Sequence changes in a nanobody against a DUF59 domain protein

The target is a DUF59 domain-containing protein from the Bacteroidota/Chlorobiota group: MITKEAALEAIKDVMHPAINFSLLDLGIVKHVSTDEDIVYVTFAFPFPNIPIADTLIKSISEPLEKMGAEVRADMVLMTEAEKQRFLEMEHQAWKGLEEE

The starting nanobody (VHH) is: QLQLVESGGGLVQPGGSLRLSCEASGFSVRFSNMGWYRQAPGKQRELVAFIYFGGDTDYADSVKGRFTISRDNAKNTVYLQMNSLRPEDTAIYYCAKAKSAMFPPGSEEYLYWGKGTPVTVSS

Co-folded model of the target and the binder:
Amino acid sequence: MITKEAALEAIKDVMHPAINFSLLDLGIVKHVSTDEDIVYVTFAFPFPNIPIADTLIKSISEPLEKMGAEVRADMVLMTEAEKQRFLEMEHQAWKGLEEE
Amino acid sequence: QLQLVESGGGLVQPGGSLRLSCEASGFSVRFSNMGWYRQAPGKQRELVAFIYFGGDTDYADSVKGRFTISRDNAKNTVYLQMNSLRPEDTAIYYCAKAKSAMFPPGSEEYLYWGKGTPVTVSS
């Protein structure tokens, strides 16, 4: 049996590969719930057809699967407010600007 | 200030080769999604090749097997190697940089554009 708290602890520090924020802080992991050994994860993306979506999903599913979870992912688009906040955070912390 | 400077265009015979360069300044190409689009006279601008910061690439069907996109992080430059050129490859070629690391293919409203470099494939 996997608690929501244990699932969140396993993934809370998973970072975006190009942005210096976690996937939770960016709102890319929007919702997590659990039922016995099943962890449901809702991903929210700022654009449709994200080319790195599988990479992002795998970065969350692998730590959960290591603790014994069956992961069930769902994907939605960010609301406009969520997208603007994401874009602001990306602008602040995108690794491509840190190469001073 | 973000700049994209294309070079390497010109006149070439059918079957020939050209290498286009896009030198970036104001940001690192290492963490960028960047690519090449082209526009022939009277036609809409179309994707040619795109490279994502993780190394994955995407190509228009019309150029697969003939064109190769690559990146040199040390020179902060993206290249398009164009082989087996055909008259229908004649166009202005534009370097483009995605505004977001999560840029989807084909979404032109989220791109920064270079000025373009003309390529003419003609006898």
């Amino acid at each position: 049996m996997i608690t929501k708290e244990a699932a969140l602890e396993a993934i809370k520090d998973v970072m975006h590969p190009a942005i210096n924020f976690s996937l939770l802080d960016l709102g890319i992991v929007k919702h997590v719930s659990t039922d016995e050994d099943i962890v449901y994860v809702t991903f929210a993306f700022p654009f449709p057809n994200i080319p790195i979506a599988d990479t992002l999903i795998k970065s969350i599913s692998e730590p959960l699967e290591k603790m014994g979870a069956e992961v069930r992912a769902d994907m939605v688009l960010m609301t406009e407010a969520e997208k603007q906040r994401f874009l602001e955070m990306e602008h602040q912390a995108w690794k491509g600007l840190e190469e001073e | 200030q973000l700049q994209l400077v294309e070079s390497g265009g010109g006149l070439v015979q059918p079957g020939g080769s050209l290498r286009l360069s896009c030198e970036a300044s104001g940001f690192s190409v290492r963490f960028s999604n960047m690519g090449w689009y082209r526009q022939a006279p009277g036609k809409q601008r179309e994707l040619v090749a795109f490279i994502y910061f993780g190394g994955d690439t995407d190509y228009a069907d019309s150029v697969k097997g003939r064109f190769t996109i690559s990146r040199d992080n040390a020179k902060n430059t993206v290249y398009l190697q164009m082989n087996s050129l055909r008259p229908e490859d004649t166009a202005i070629y534009y370097c483009a940089k995605a505004k977001s690391a999560m840029f989807p293919p084909g979404s032109e409203e989220y791109l920064y554009w270079g000025k373009g470099t003309p390529v003419t494939v003609s006898s």

The site combines loop residues of the target (H16, P17, A18, I28, P46, F47, I50 and W94) with helical ones (including P51, I52, F86, E90, K95 and G96) and the strand residue F45. Much of it is nonpolar. The binder's CDR1 lies against target W94 through G96, CDR2 meets P17, A18, P51 and I52, and CDR3 reaches from F47 to E90 and W94.

Numbering runs sequentially along each chain and follows no antibody scheme. All structures and outcomes here are computed predictions, and none has been tested in the lab. Each round makes a mutation in the working design, meaning the best sequence so far, and is judged against it.

1. In the F27E variant, predicted recognition of the target is poorer. F27, in the binder's CDR1, rests against target W94, and with glutamate there the complex has no reliable pose. A short, charged side chain is probably a poor substitute for a phenyl ring beside tryptophan's broad, mostly nonpolar surface. The working design keeps F27.

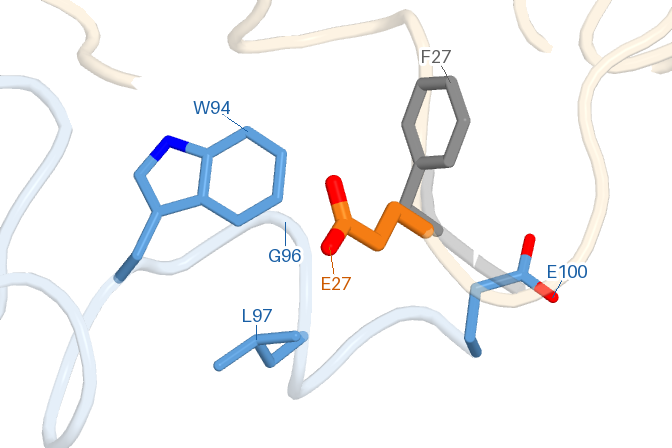
F27E is shown with the old side chain in gray, the new one in orange, and target W94, G96, L97 and E100 in blue. These views use one predicted model apiece and draw its polar contacts as dashes; the discussion ignores those that don't recur across predictions.

2. After P104F, the computed affinity for the target is much lower. The CDR3 proline lies against target F47, while the phenylalanine variant cannot be placed with confidence. Pairing aromatic rings might sound attractive, but proline offers a compact surface and also restricts the backbone. The mutation may both loosen the loop and crowd the contact, and it is dropped.

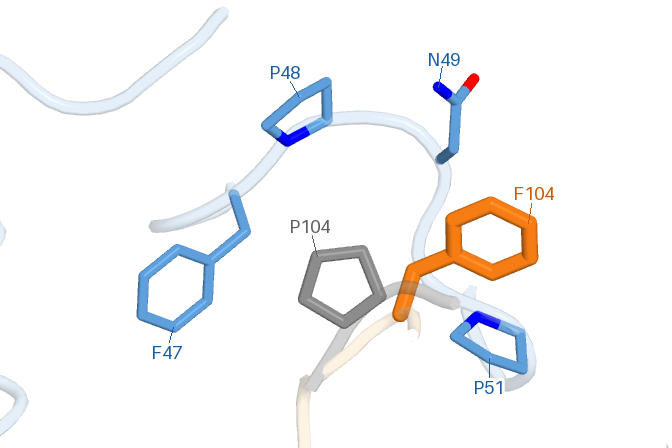
P104F is shown with target F47, P48, N49 and P51.

3. The expected effect of Y110I on affinity is strongly detrimental. Y110 is another CDR3 residue that leans on target F47, and the isoleucine variant has no dependable binding geometry. Isoleucine stays hydrophobic but trades the flat ring and hydroxyl for a shorter, branched shape. The contacts do not reveal which difference matters, if any does. The working design is unchanged.

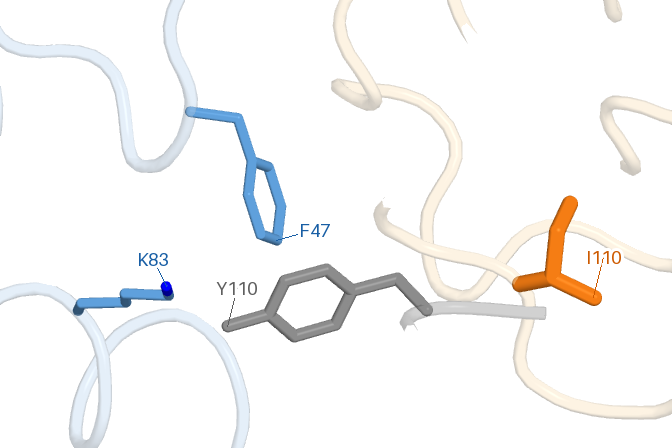
Y110I is laid onto the earlier design's pose, with target F47 and K83 drawn.

4. Should Y110Q be adopted, the target is predicted to be held about equally tightly. Glutamine gives up the tyrosine's contact with target F47 and makes no lasting contact of its own. That suggests the ring's packing is dispensable, so its loss alone is unlikely to explain the isoleucine result. With no gain, the mutation is not carried forward.

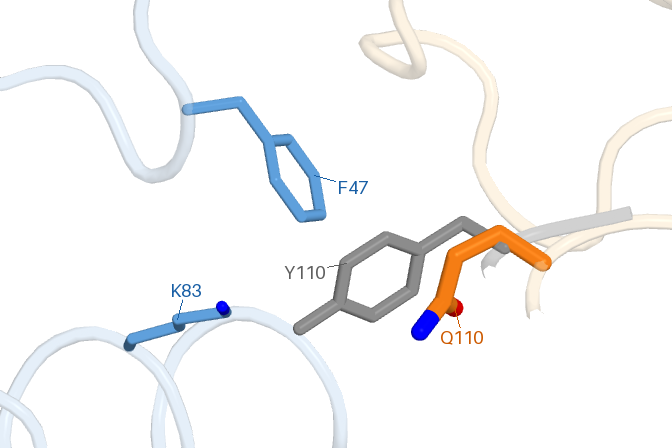
Y110Q is shown with target F47 and K83.

5. S100F, when placed in the working design, shifts modelled binding very unfavorably. S100 in CDR3 hydrogen bonds to target E90, and no trustworthy pose emerges with phenylalanine. A small hydroxyl group suits a carboxylate partner, whereas a phenyl ring cannot donate that bond and needs far more room. Either could account for the drop, and S100 stays.

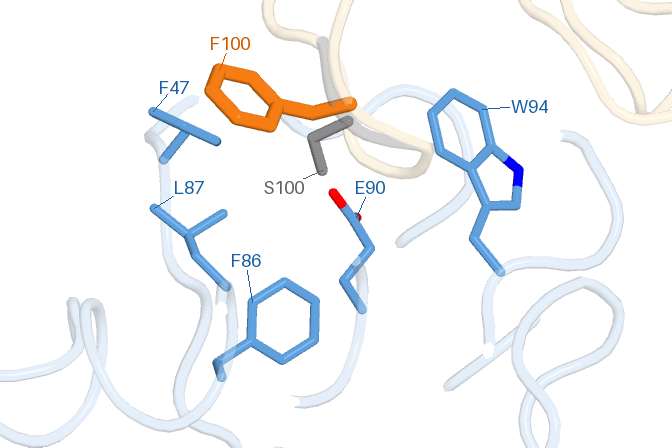
S100F is shown with target F47, F86, L87, E90 and W94.

6. The A101K variant's predicted affinity, compared with that of the working design, is far lower. A101 in CDR3 hydrogen bonds to target E90 through its backbone, and the lysine variant's placement is uncertain. Lysine near glutamate might promise a salt bridge, but a backbone held this close to the target may leave little room for a long side chain. Alanine is retained.

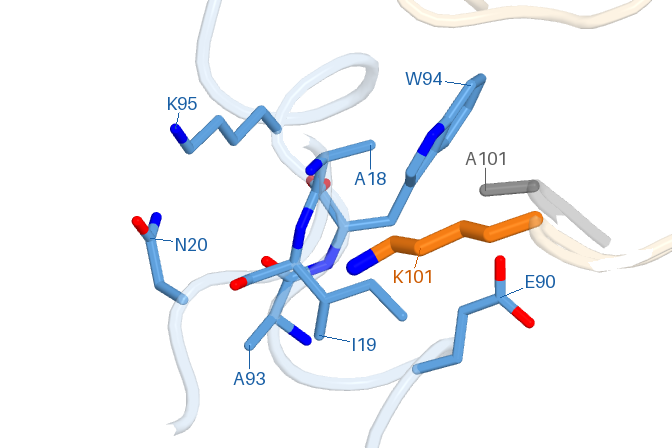
A101K is laid onto the earlier design's pose, among target residues including A18, I19, E90 and W94.

7. In the M102Y variant, computed recognition of the target is much poorer. M102 in CDR3 sits in a hydrophobic pocket formed by target I28, F45, P46, I50 and F86. With tyrosine, the binder finds no well-defined position. Methionine can bend to follow an irregular cavity, while a rigid ring with a polar tip probably cannot fit as well. M102 stays.

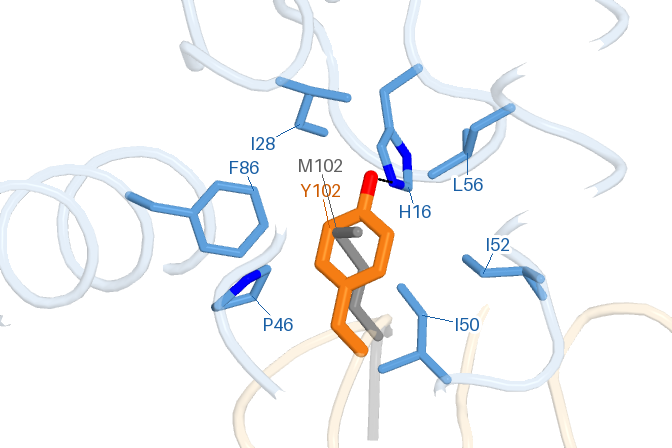
M102Y is shown with target H16, I28, P46, I50, I52, L56 and F86.

8. After F103A, the predicted affinity for the target is higher. The CDR3 phenylalanine only grazes target P51, whereas alanine settles against target F47. The large ring apparently contributes little, and removing it may let this part of the loop sit closer to F47. A smaller side chain can make the more useful contact, and F103A joins the working design.

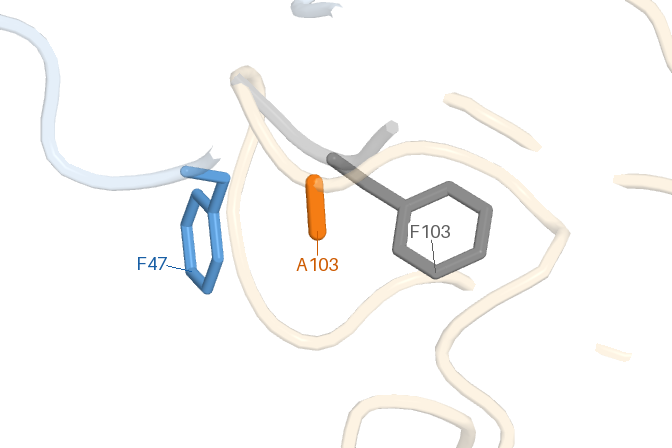
F103A is shown with target F47.

9. The effect of F31G on affinity is expected to be severely detrimental. F31 in CDR1 touches target A18, W94, K95, G96 and E99, and makes a backbone hydrogen bond to W94. The glycine variant yields no reliable arrangement. Glycine could in principle keep a backbone bond, but it removes all the side-chain packing and adds flexibility, which likely undoes an anchor. F31 is kept.

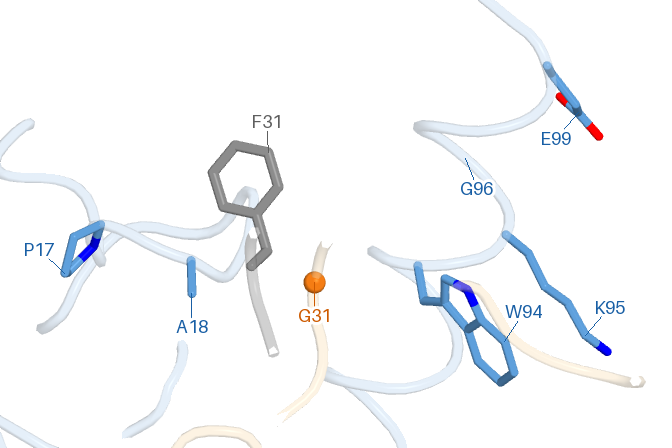
F31G is shown with target P17, A18, W94, K95, G96 and E99.

10. Should F53I be adopted, the target is expected to be held more weakly. F53 in CDR2 covers target P17, A18 and I52, while isoleucine loses P17 and only brushes the others. Binder M102 picks up a contact with target F45, evidently too little to compensate. Being hydrophobic seems insufficient here without the ring's reach, so F53 remains.

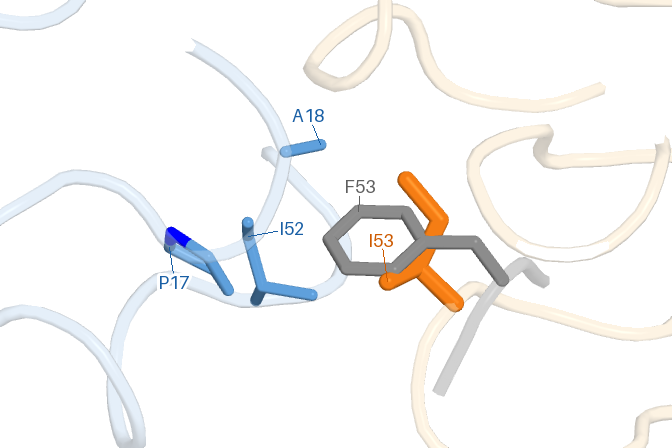
F53I is shown with target P17, A18 and I52.

11. G54L, when placed in the working design, shifts predicted binding favorably. The CDR2 glycine has no consistent contact with the target, whereas leucine reaches I52 and T55 on a target helix. The likely benefit is that it covers nonpolar surface on those side chains, extending the patch that binder F53 already occupies. G54L is carried forward alongside F103A.

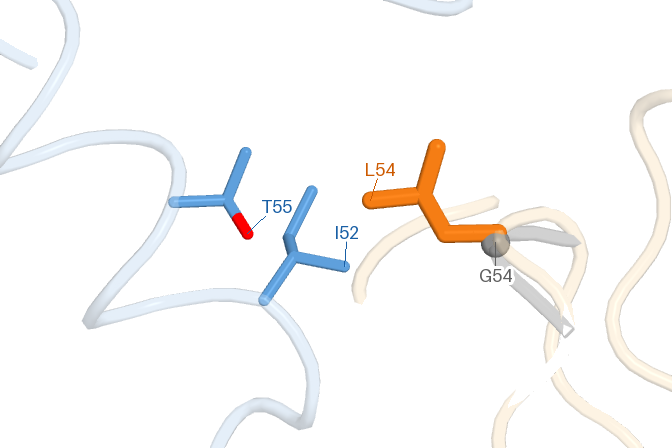
G54L is shown with target I52 and T55.

12. Compared with the working design, the A101R variant has a far lower computed affinity. Alanine's backbone still bonds to target E90 in the working design, but arginine leaves the complex without a credible pose. This echoes lysine and supports the idea that a long side chain fits poorly here, even when its charge complements E90. The mutation is dropped.

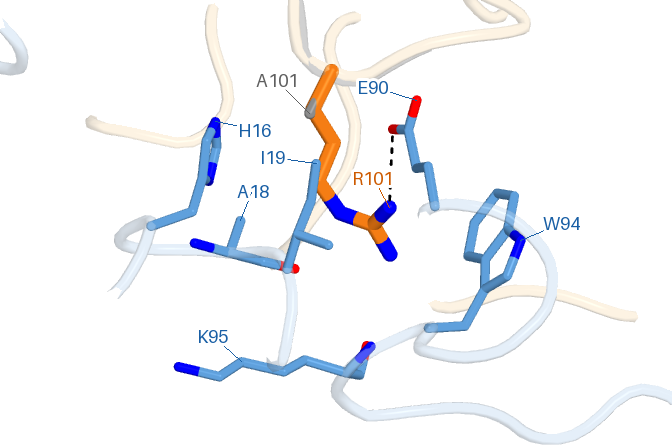
A101R is shown with target H16, A18, I19, E90, W94 and K95.

13. In the A101N variant, modelled recognition of the target is poorer. The backbone hydrogen bond to target E90 survives, but the neighboring binder residue M102 loses target H16 and gains F45. Asparagine may be just large enough to nudge the methionine within its pocket. A size limit would fit this milder setback as well as the large ones with lysine and arginine. A101 stays.

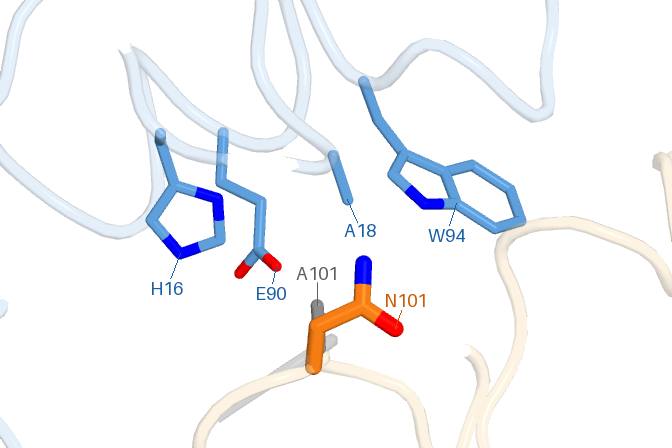
A101N is shown with target H16, A18, E90 and W94.

14. After Y110V, the expected affinity for the target is higher. At this stage the tyrosine touches target F47 and hydrogen bonds to K83, while valine makes no persistent target contact. The gains appear elsewhere: binder D56 meets target P51, and binder M102 adds target I52 and L56. The binder may therefore be seating itself differently. The contacts do not explain why valine helps when the similar isoleucine hurts so much, although isoleucine and glutamine are both tested without F103A and G54L. Y110V enters the working design.

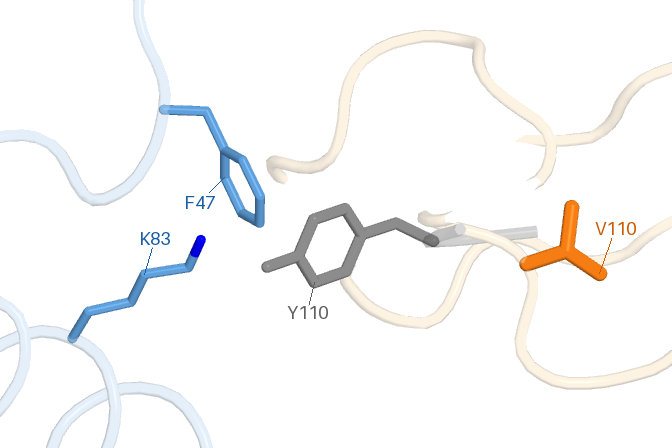
Y110V is shown with target F47 and K83.

15. The predicted effect of A103Y on affinity is strongly detrimental. Alanine lies against target F47, and the tyrosine variant cannot be positioned with any certainty. Both aromatic residues seen at this position fare worse than alanine, which suggests that the loop has little room for a ring when it sits close to F47. A103 is retained.

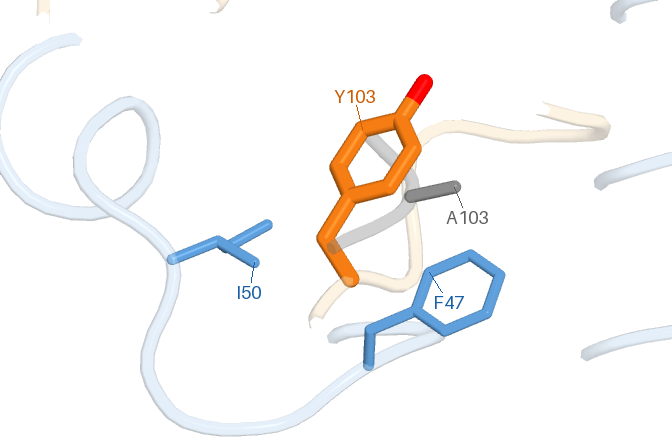
A103Y is laid onto the earlier design's pose, with target F47 and I50 drawn.

16. Should F53Y be adopted, the target is predicted to be held far more weakly. Tyrosine touches target P17, A18 and I52 just as phenylalanine does, so the contacts do not account for the loss. One possibility is that the added hydroxyl must shed water in a nonpolar spot without finding a hydrogen-bond partner. F53 stays.

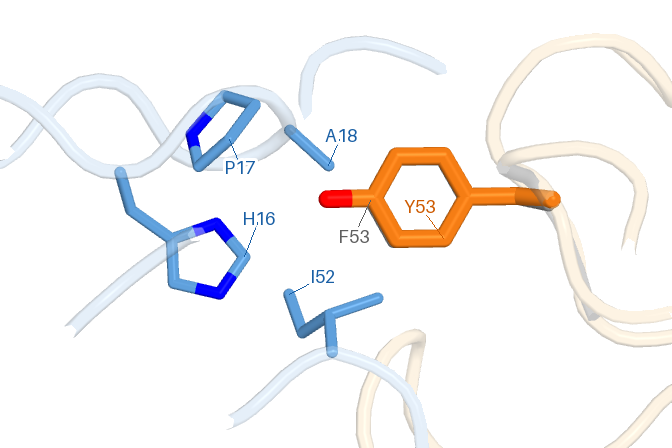
F53Y is shown with target H16, P17, A18 and I52.

The best design overall carries G54L, F103A and Y110V. It is predicted to bind far better than the starting nanobody, and its interface is modelled with confidence.

Its sequence is: QLQLVESGGGLVQPGGSLRLSCEASGFSVRFSNMGWYRQAPGKQRELVAFIYFLGDTDYADSVKGRFTISRDNAKNTVYLQMNSLRPEDTAIYYCAKAKSAMAPPGSEEVLYWGKGTPVTVSS

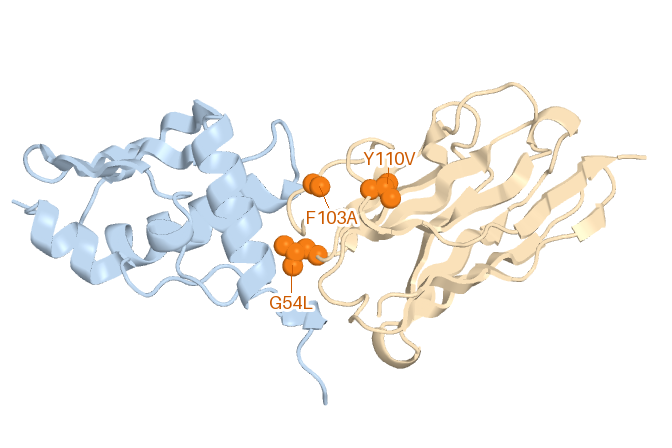
The whole final complex is shown with the target in pale blue, the binder in pale orange, and the side chains changed by G54L, F103A and Y110V as orange spheres.

For this target, the predictions favor a mostly hydrophobic interface with closely matched side-chain sizes. In CDR3, flexible M102 fills the pocket lined by target H16, I28, P46, F47, I50, I52, L56 and F86. Its neighbors do best when compact: S100 and the A101 backbone hydrogen bond to target E90, while A103 and P104 lie against target F47. Valine is favored at binder position 110 in this background, apparently through an indirect effect.

In the other loops, the predictions favor larger nonpolar residues. That means phenylalanine at binder positions 27 and 31 around target W94, phenylalanine at 53 over target P17, A18 and I52, and leucine at 54 against target I52 and T55.

The predictions argue against aromatic rings at binder positions 100, 102, 103 and 104, and against enlarging A101, even with a complementary charge. They also disfavor an acid at 27, removal of the side chain at 31, isoleucine or tyrosine at 53, and isoleucine at 110, at least in the starting background.